# Fitting an antibody to a charged, helical surface of Cmr5

How do you bind a surface that mixes aromatic side chains with charges of both signs? A binder must cover the nonpolar patches while replacing the hydrogen bonds that polar groups lose when water is displaced. That is the problem posed by this site, formed from helices and loops of the CRISPR type III-B/RAMP module-associated protein Cmr5 from a Blastocatellia bacterium.

Target sequence: MLTRSQKLAQLVYEKVSAHGDRSKDEKDKYGAMAQKLPVLVRTAGLAQAIAFLEAKSKSKGGEMNGHLLKDLSGVLGLSSEEFVRKCREVELIGYLRLTQDVLAALLWFKRFSVSVLEDK

Starting antibody Fv: VH: EVKLVESGGGLVQPGGSRKLSCAASGFTLSSHVMAWVRQAPGKGPEWVAFIFDEEGATYYADTVTGRFTISRENAKNTLYLEMSSLRSEDTAMYYCARGYRIKGKGGYSFYWGQGTSVTVSS VL: DVVMTQTPLSLPVSLGDQASISCRSSQSLVHENGNNRFHWYLQKPGQSPKLLIYKASNRYSGVPDRFSGSGSGTDFTLKISRVEAEDLGVYFCSQIKVLPFTFGGGTKLEIK

Predicted structure:
Amino acid sequence: MLTRSQKLAQLVYEKVSAHGDRSKDEKDKYGAMAQKLPVLVRTAGLAQAIAFLEAKSKSKGGEMNGHLLKDLSGVLGLSSEEFVRKCREVELIGYLRLTQDVLAALLWFKRFSVSVLEDK
Amino acid sequence: EVKLVESGGGLVQPGGSRKLSCAASGFTLSSHVMAWVRQAPGKGPEWVAFIFDEEGATYYADTVTGRFTISRENAKNTLYLEMSSLRSEDTAMYYCARGYRIKGKGGYSFYWGQGTSVTVSS
Amino acid sequence: DVVMTQTPLSLPVSLGDQASISCRSSQSLVHENGNNRFHWYLQKPGQSPKLLIYKASNRYSGVPDRFSGSGSGTDFTLKISRVEAEDLGVYFCSQIKVLPFTFGGGTKLEIK
């Protein structure tokens, strides 16, 4: 019987490992954002952090940020559009719960971006 | 050269405890995914436990959850597996394994040590 | 968990024969980029398993070209064009697409 954290690890590993054969530049972009987002959620809040990620995904050269947004949303059982909307609109108690869920998932994204994607 | 040397196996009674060690050389243990994998006689291998990053996040097989603990001691470059409440089905050769990115065409795999045998029997 | 089913369990051969080993997974091992998260290992007598073929079809460093891997998704094959004595041992398929990672039960390649 898996813990909640181990269930997240299963979901996140499948998403992150899919990028393992991309170029070093692509993997570095994905990993850099995966490492940045937990800090941004804690310092600026969930809604602002996810809006930042969405904006970066739409900018020139933002394809890997788009992949991260899609992967994170998918781990939470949502489309990217649903996830972004939920981060913006959910009420206070639900916002706290969603923030905790996002941070738990992002921890695994950070871990696997280092342990699985980096060439060292 | 990368080396993984396991020790601490042996005969143990059901319900007993055992601590396995894996001495690593040729690389920094905390920089890699490290794991224990076991192979029961005549059967395919089974991943038992992983430790993923410098912060020590772990993942356990369902068959050992709550009974086994993976840990490491970075100063000694050594990986551990603490096993408790041992059962006859835990009888196996236990290998330490290191994850790595494959050079050339890419990919990810594990390098295995030599193994240490654990036998759980009355 | 992803179940990996190997056939045959035992494969007796004469030296110089061609050998063929199959592995089937209970779910697809290919990612959207077309790469299979599937490996073959060889465990020689008295040794630990060693990587032989990675990503279904790529020979690991030092592996002779008489070994070839093929297949994608759920069905994978390892072929040895001309068996030599050093090829004897137990072959394991392995998936690393989904945690927990899993192995097949093994195929023992042995002399008739």

Binder residues carry the prefix HC (heavy chain) or LC (light chain), and unprefixed residues belong to the target. Numbering runs sequentially along each chain. All structures and binding changes here are computed by a model, not measured.

At the outset, CDR-H2 meets the helix bearing W108, K110, R111 and F112, and reaches across to Q6 and Q10. CDR-L3 lies against Q10 and Y13, CDR-L1 and CDR-L2 gather around D21, and CDR-H3 reaches D119. This design is our first lead.

## 1. LC K55R

LC K55R in the binder weakens predicted binding to the target. This CDR-L2 position forms a salt bridge with D21 as either lysine or arginine, but HC R101 loses its packing against G20. The broader guanidinium group may disturb its surroundings, although the contacts offer no firm explanation.

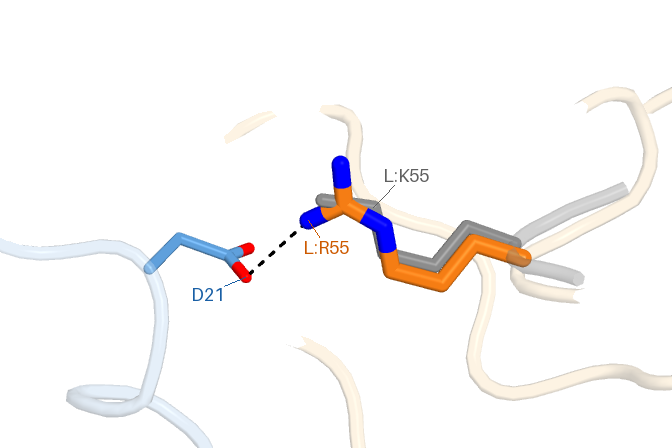
LC K55R beside D21, with the old side chain gray, the new one orange and target residues blue. The close-ups each come from a single predicted structure, whose polar contacts are dashed; the discussion ignores those that don't recur across predictions.

## 2. HC G107I

Against the current lead, HC G107I likely ties on predicted binding. The CDR-H3 glycine grazes D21, whereas isoleucine finds no lasting partner. LC N35 gains packing on D21, while contacts with S115, K110 and G20 disappear elsewhere. Extra hydrophobic bulk seems to offer little without a surface to cover, and glycine stays.

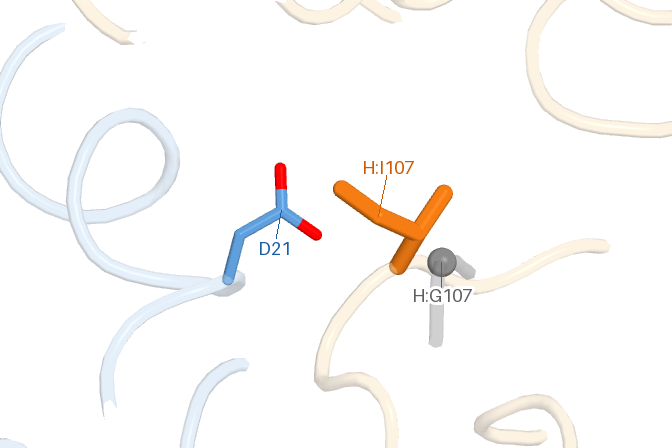
HC G107I near D21.

## 3. LC E32D and LC P100Y

Taken together, LC E32D and LC P100Y are a large predicted setback. Beforehand, LC E32 in CDR-L1 has no stable target contact, and LC P100 in CDR-L3 only brushes Q10. Afterwards, the model cannot place the binder reliably, so there are no new contacts to interpret. Losing proline's backbone constraint could matter, but the pair does not separate the two effects.

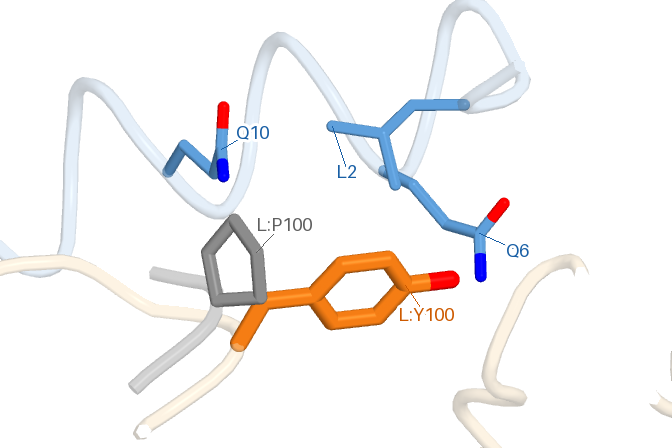
LC P100Y with L2, Q6 and Q10.

## 4. LC I96G

When LC I96G is introduced, the modelled complex is weaker. The hydrogen bond from this CDR-L3 position to Y13 survives because it uses the binder's backbone, and HC Y108 even gains packing on V116. The contacts therefore do not explain the loss. Isoleucine may help hold the loop in shape, where glycine allows more motion.

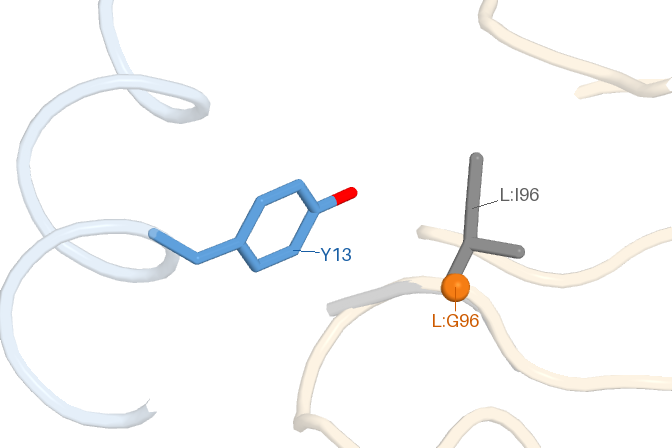
LC I96G beside Y13.

## 5. HC E55M

If HC E55M is made, predicted binding is likely to be poorer. The CDR-H2 glutamate forms a salt bridge with K110, while methionine makes no persistent contact. Methionine has similar reach but no charge, which suggests that this basic stretch of helix prefers an acidic partner.

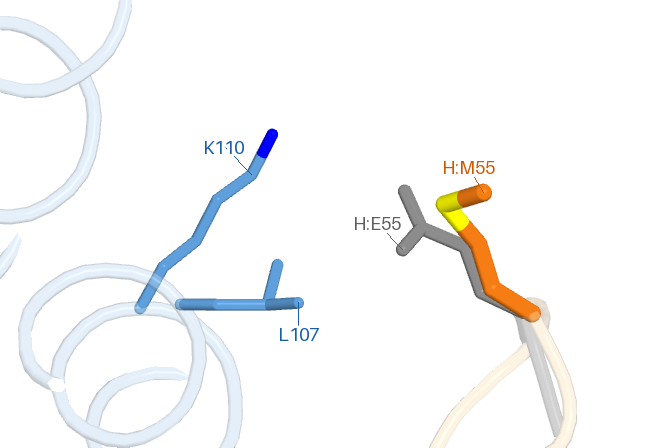
HC E55M with L107 and K110.

## 6. LC P100H

LC P100H in the binder greatly weakens predicted binding. Histidine, like proline, only skims Q10, and new packing of HC R101 on L117 and HC Y108 on V116 does not compensate. Here the proline is replaced alone. Together with variant 3, this suggests a structural role: its ring may set the shape of CDR-L3, or the space may not accommodate an aromatic side chain.

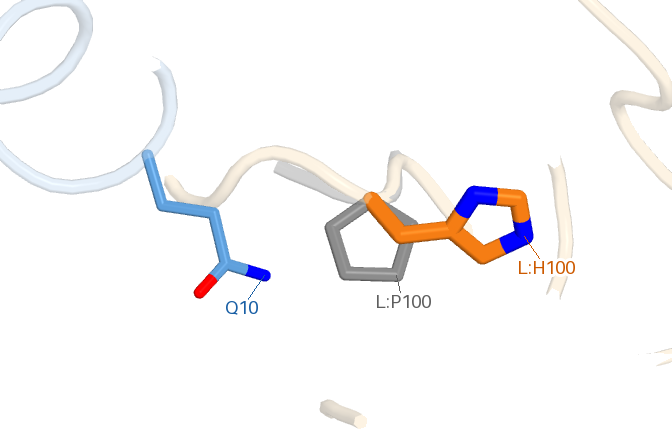
LC P100H beside Q10.

## 7. HC E55D

Against the current lead, HC E55D likely wins on predicted binding. The shorter acid trades K110 for R111, forming a salt bridge and packing against it. Its neighbor HC E54 takes over the K110 salt bridge and packs on K110 and V114. Some packing is lost, namely HC D53 on R111, HC A57 on W108 and HC R101 on G20.

Removing one methylene apparently lets adjacent acids pair more favorably with adjacent bases, an option that methionine lacks. This variant becomes the current lead.

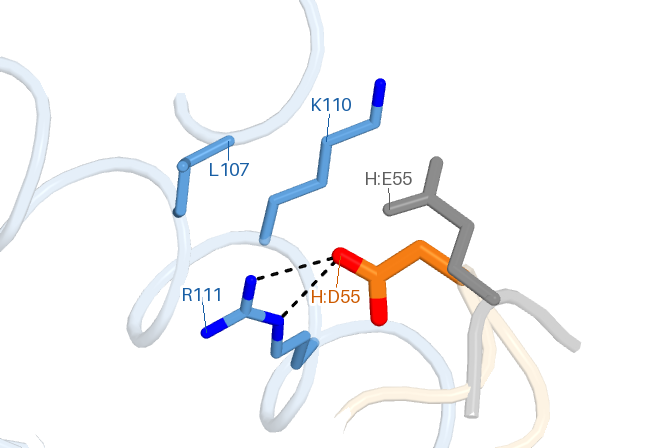
HC E55D with L107, K110 and R111.

## 8. HC V33Y and HC K105R

In sum, HC V33Y with HC K105R is predicted to be a neutral change. Tyrosine in CDR-H1 packs on S115, as valine does. In CDR-H3, arginine packs on S23, where lysine only grazes D21. HC D53 and HC Y108 also gain contacts with S115. More contacts need not mean a better interface, and neither mutation is kept.

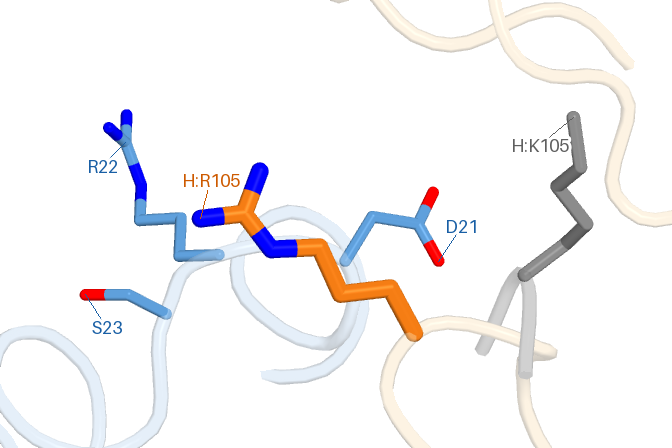
HC K105R with D21, R22 and S23, the old binder overlaid on the new pose.

## 9. HC F52Y and HC Y59N

When HC F52Y and HC Y59N are introduced, the modelled complex is much weaker. Both lie in CDR-H2. HC Y52 preserves the aromatic packing on W108 and F112. HC N59, however, gives up the tyrosine's packing on Q6 and A9 and its hydrogen bond to Q10, retaining only glancing contact with Q6 and W108. New contacts with K120 and S115 do not make up the difference. The lost tyrosine is the more visible suspect, though the added hydroxyl on HC Y52 could also cost something.

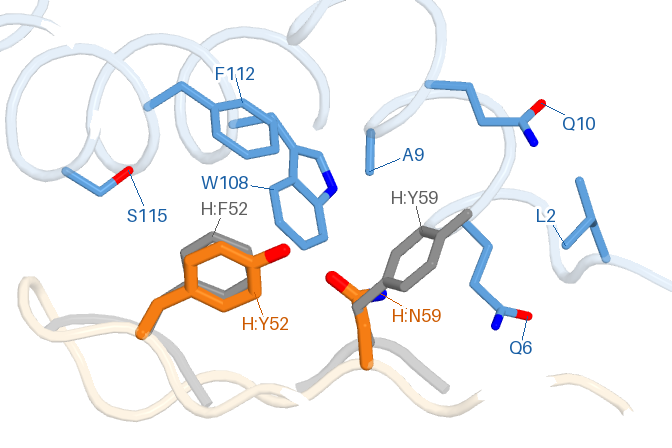
HC F52Y and HC Y59N with Q6, A9, Q10, W108 and F112.

## 10. HC T58N and HC Y59F

If HC T58N and HC Y59F are made, predicted binding is likely to be far poorer. HC position 58 remains marginal to Q6 and W108. Phenylalanine packs on L2, Q6, A9 and Q10, but has no hydroxyl to hydrogen-bond with Q10. Further along CDR-H2, HC E54 loses K110 and V114, while HC D53 regains R111. A ring alone may be insufficient here, but HC T58N could equally have disturbed the loop.

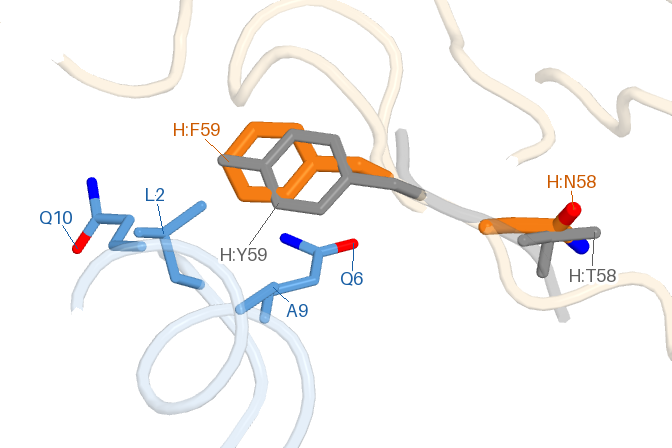
HC Y59F and HC T58N with L2, Q6, A9 and Q10.

## 11. HC D53E

HC D53E in the binder strengthens predicted binding. In the current lead, this CDR-H2 aspartate hardly reaches V114 and S115. Glutamate packs on both and forms a salt bridge with K120. LC N33 gains a hydrogen bond to D21, while HC E54 loses its packing on K110 and V114. The extra methylene plausibly supplies useful reach, and the mutation joins HC E55D in the current lead.

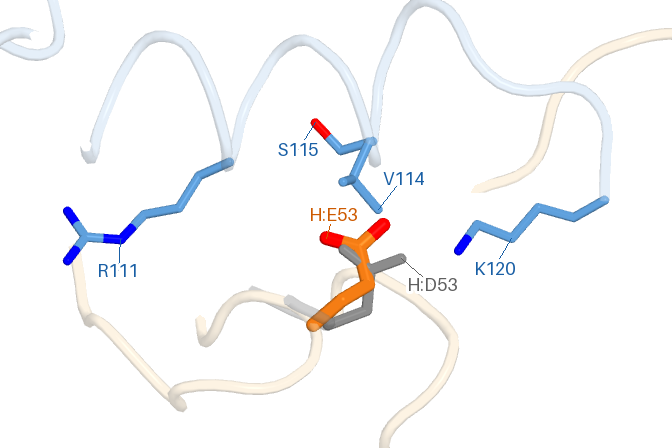
HC D53E with R111, V114, S115 and K120.

## 12. HC E53S and LC K55N

Against the current lead, HC E53S with LC K55N likely ties on predicted binding. Serine loses the K120 salt bridge and keeps only faint contact with V114. Asparagine loses the salt bridge to D21, and HC E54 recovers packing on K110.

The contacts do not account for the tie. Exposed salt bridges may contribute little once desolvation is paid for, or the mutations may offset each other. Either way, the bridge to K120 is not a complete explanation of variant 11. The lead is unchanged.

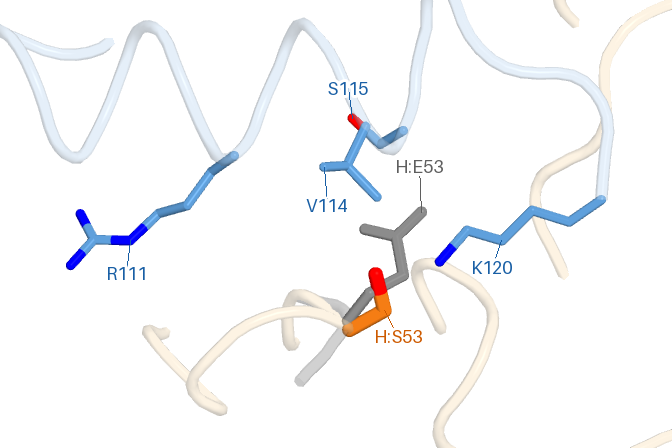
HC E53S with R111, V114, S115 and K120.

## 13. HC Y59V

The summary for HC Y59V is a predicted setback. Valine packs on Q6 and W108, but loses the packing on A9 and Q10 and the hydrogen bond to Q10. This single mutation isolates the tyrosine's value. A small branched side chain seems unable to replace a ring that lies along the helix and ends in a polar group.

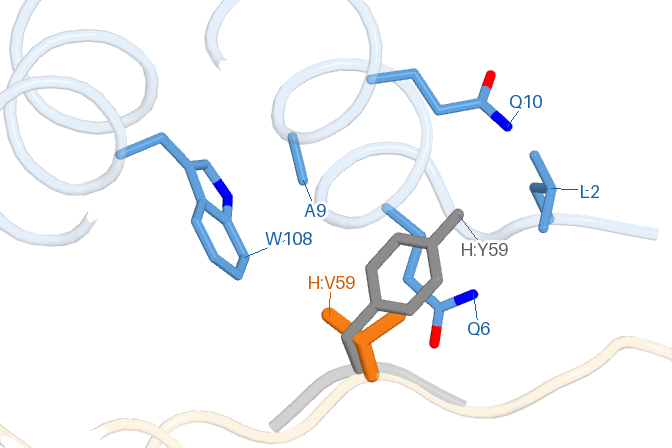
HC Y59V with Q6, A9, Q10 and W108.

## 14. HC H32Y and HC V33L

When HC H32Y and HC V33L are introduced, the modelled complex is tighter. In CDR-H1, tyrosine packs on K120, which histidine scarcely touches, and leucine maintains valine's packing on S115. An aromatic ring can lie against the aliphatic portion of a lysine, making HC Y32 a plausible contributor, but neither mutation is tested alone. Both enter the current lead.

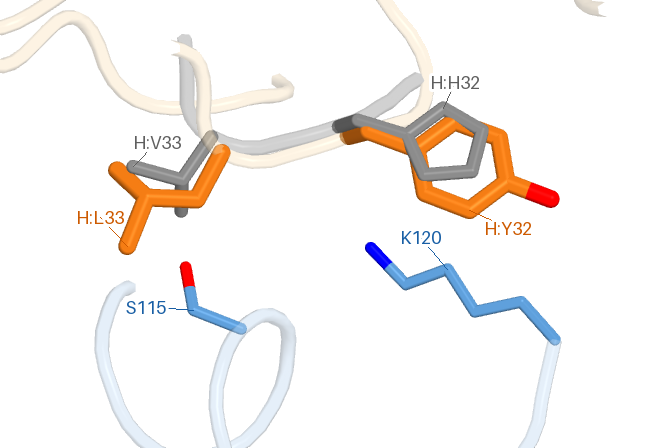
HC V33L and HC H32Y with S115 and K120.

## 15. LC H31T and LC V98I

If LC H31T and LC V98I are made, predicted binding is likely to be comparable. Threonine in CDR-L1 loses the histidine's packing on A18. In CDR-L3, valine brushes Y13 and E14, and isoleucine only Y13. The LC N33 hydrogen bond to D21 and LC L99 packing on F112 also disappear. These contacts may be individually modest, and the pair is not carried forward.

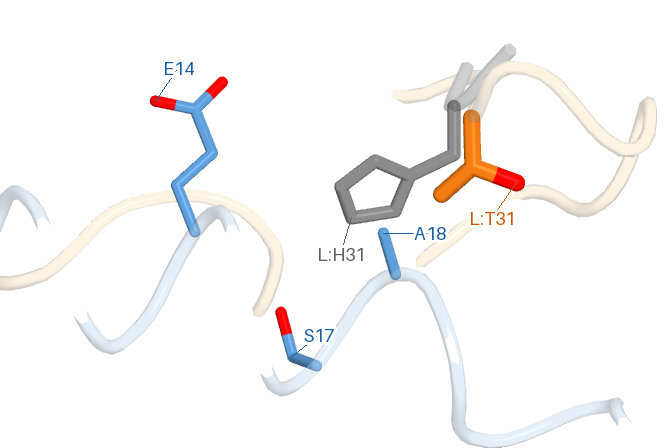
LC H31T with E14, S17 and A18.

## 16. HC Y59D and LC N33S

HC Y59D with LC N33S weakens predicted binding. Serine in CDR-L1 preserves the hydrogen bond to D21, whereas aspartate abandons the tyrosine's contacts and merely grazes Q6. The framework residue HC D62 also loses its hold on M1, although HC E54 and HC D55 gain packing on K110 and R111. Given variant 13, losing the tyrosine is the likelier cause.

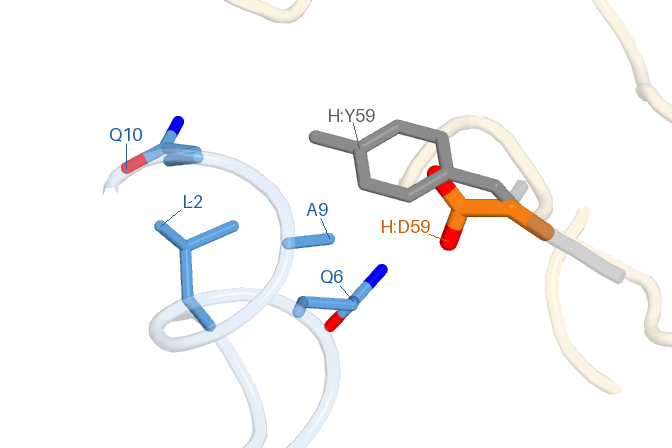
HC Y59D with L2, Q6, A9 and Q10.

## 17. HC K105G and LC N35K

Against the current lead, HC K105G with LC N35K likely ties on predicted binding. Glycine removes a marginal CDR-H3 contact with D21. In CDR-L1, lysine keeps the asparagine's packing on D21 but loses its hydrogen bond and forms no salt bridge. With LC R37 and LC K55 already paired to D21, another positive charge may have little to add. Neither mutation is retained.

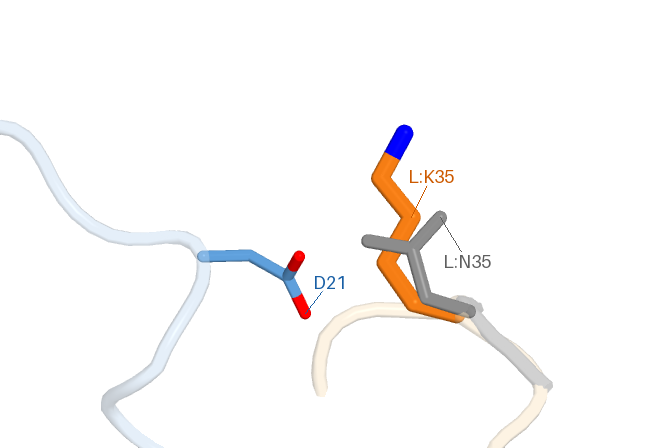
LC N35K beside D21.

## What the predictions favor

The best design is variant 14, which carries HC H32Y, HC V33L, HC D53E and HC E55D. Its predicted binding is far better than that of the starting design, and its interface is modelled with confidence.

Final sequence: VH: EVKLVESGGGLVQPGGSRKLSCAASGFTLSSYLMAWVRQAPGKGPEWVAFIFEEDGATYYADTVTGRFTISRENAKNTLYLEMSSLRSEDTAMYYCARGYRIKGKGGYSFYWGQGTSVTVSS VL: DVVMTQTPLSLPVSLGDQASISCRSSQSLVHENGNNRFHWYLQKPGQSPKLLIYKASNRYSGVPDRFSGSGSGTDFTLKISRVEAEDLGVYFCSQIKVLPFTFGGGTKLEIK

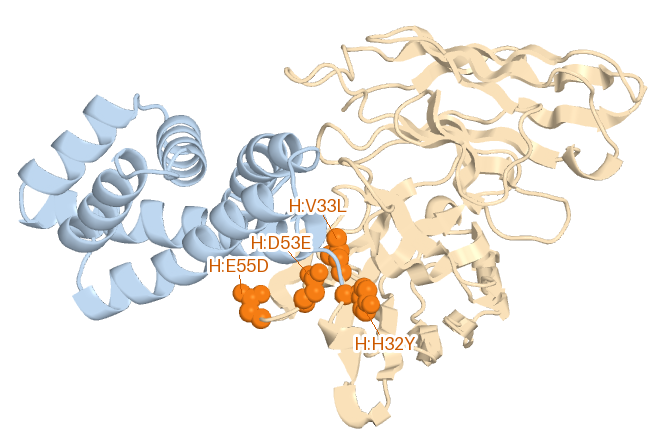
The final complex, with the target pale blue, the binder pale orange and side chains that differ from the start shown as orange spheres.

The predictions favor an acidic CDR-H2 with well-matched side-chain lengths: HC E54 toward K110, HC D55 toward R111 and HC E53 toward V114, S115 and K120, although the last can be replaced in at least one combination. Nearby, they favor HC Y32 and HC L33 as a pair against K120 and S115.

Aromatic residues cover the helices. HC F52 lies on W108 and F112, and HC Y59 supplies both packing and a hydrogen bond around Q6, A9 and Q10. Every variant replacing that tyrosine is predicted to bind less well. CDR-L3 meets Y13 through LC I96, LC L99 and LC F101, with LC P100 probably supporting the loop. HC R101 pairs with D119, while polar and basic LC residues surround D21, where some substitutions are tolerated.

The predictions argue against methionine in place of the acid at HC 55, arginine at LC 55, glycine at LC 96, and replacing LC P100 or HC Y59. They offer no reward for added bulk in CDR-H3 or extra positive charge near D21 in the variants tried.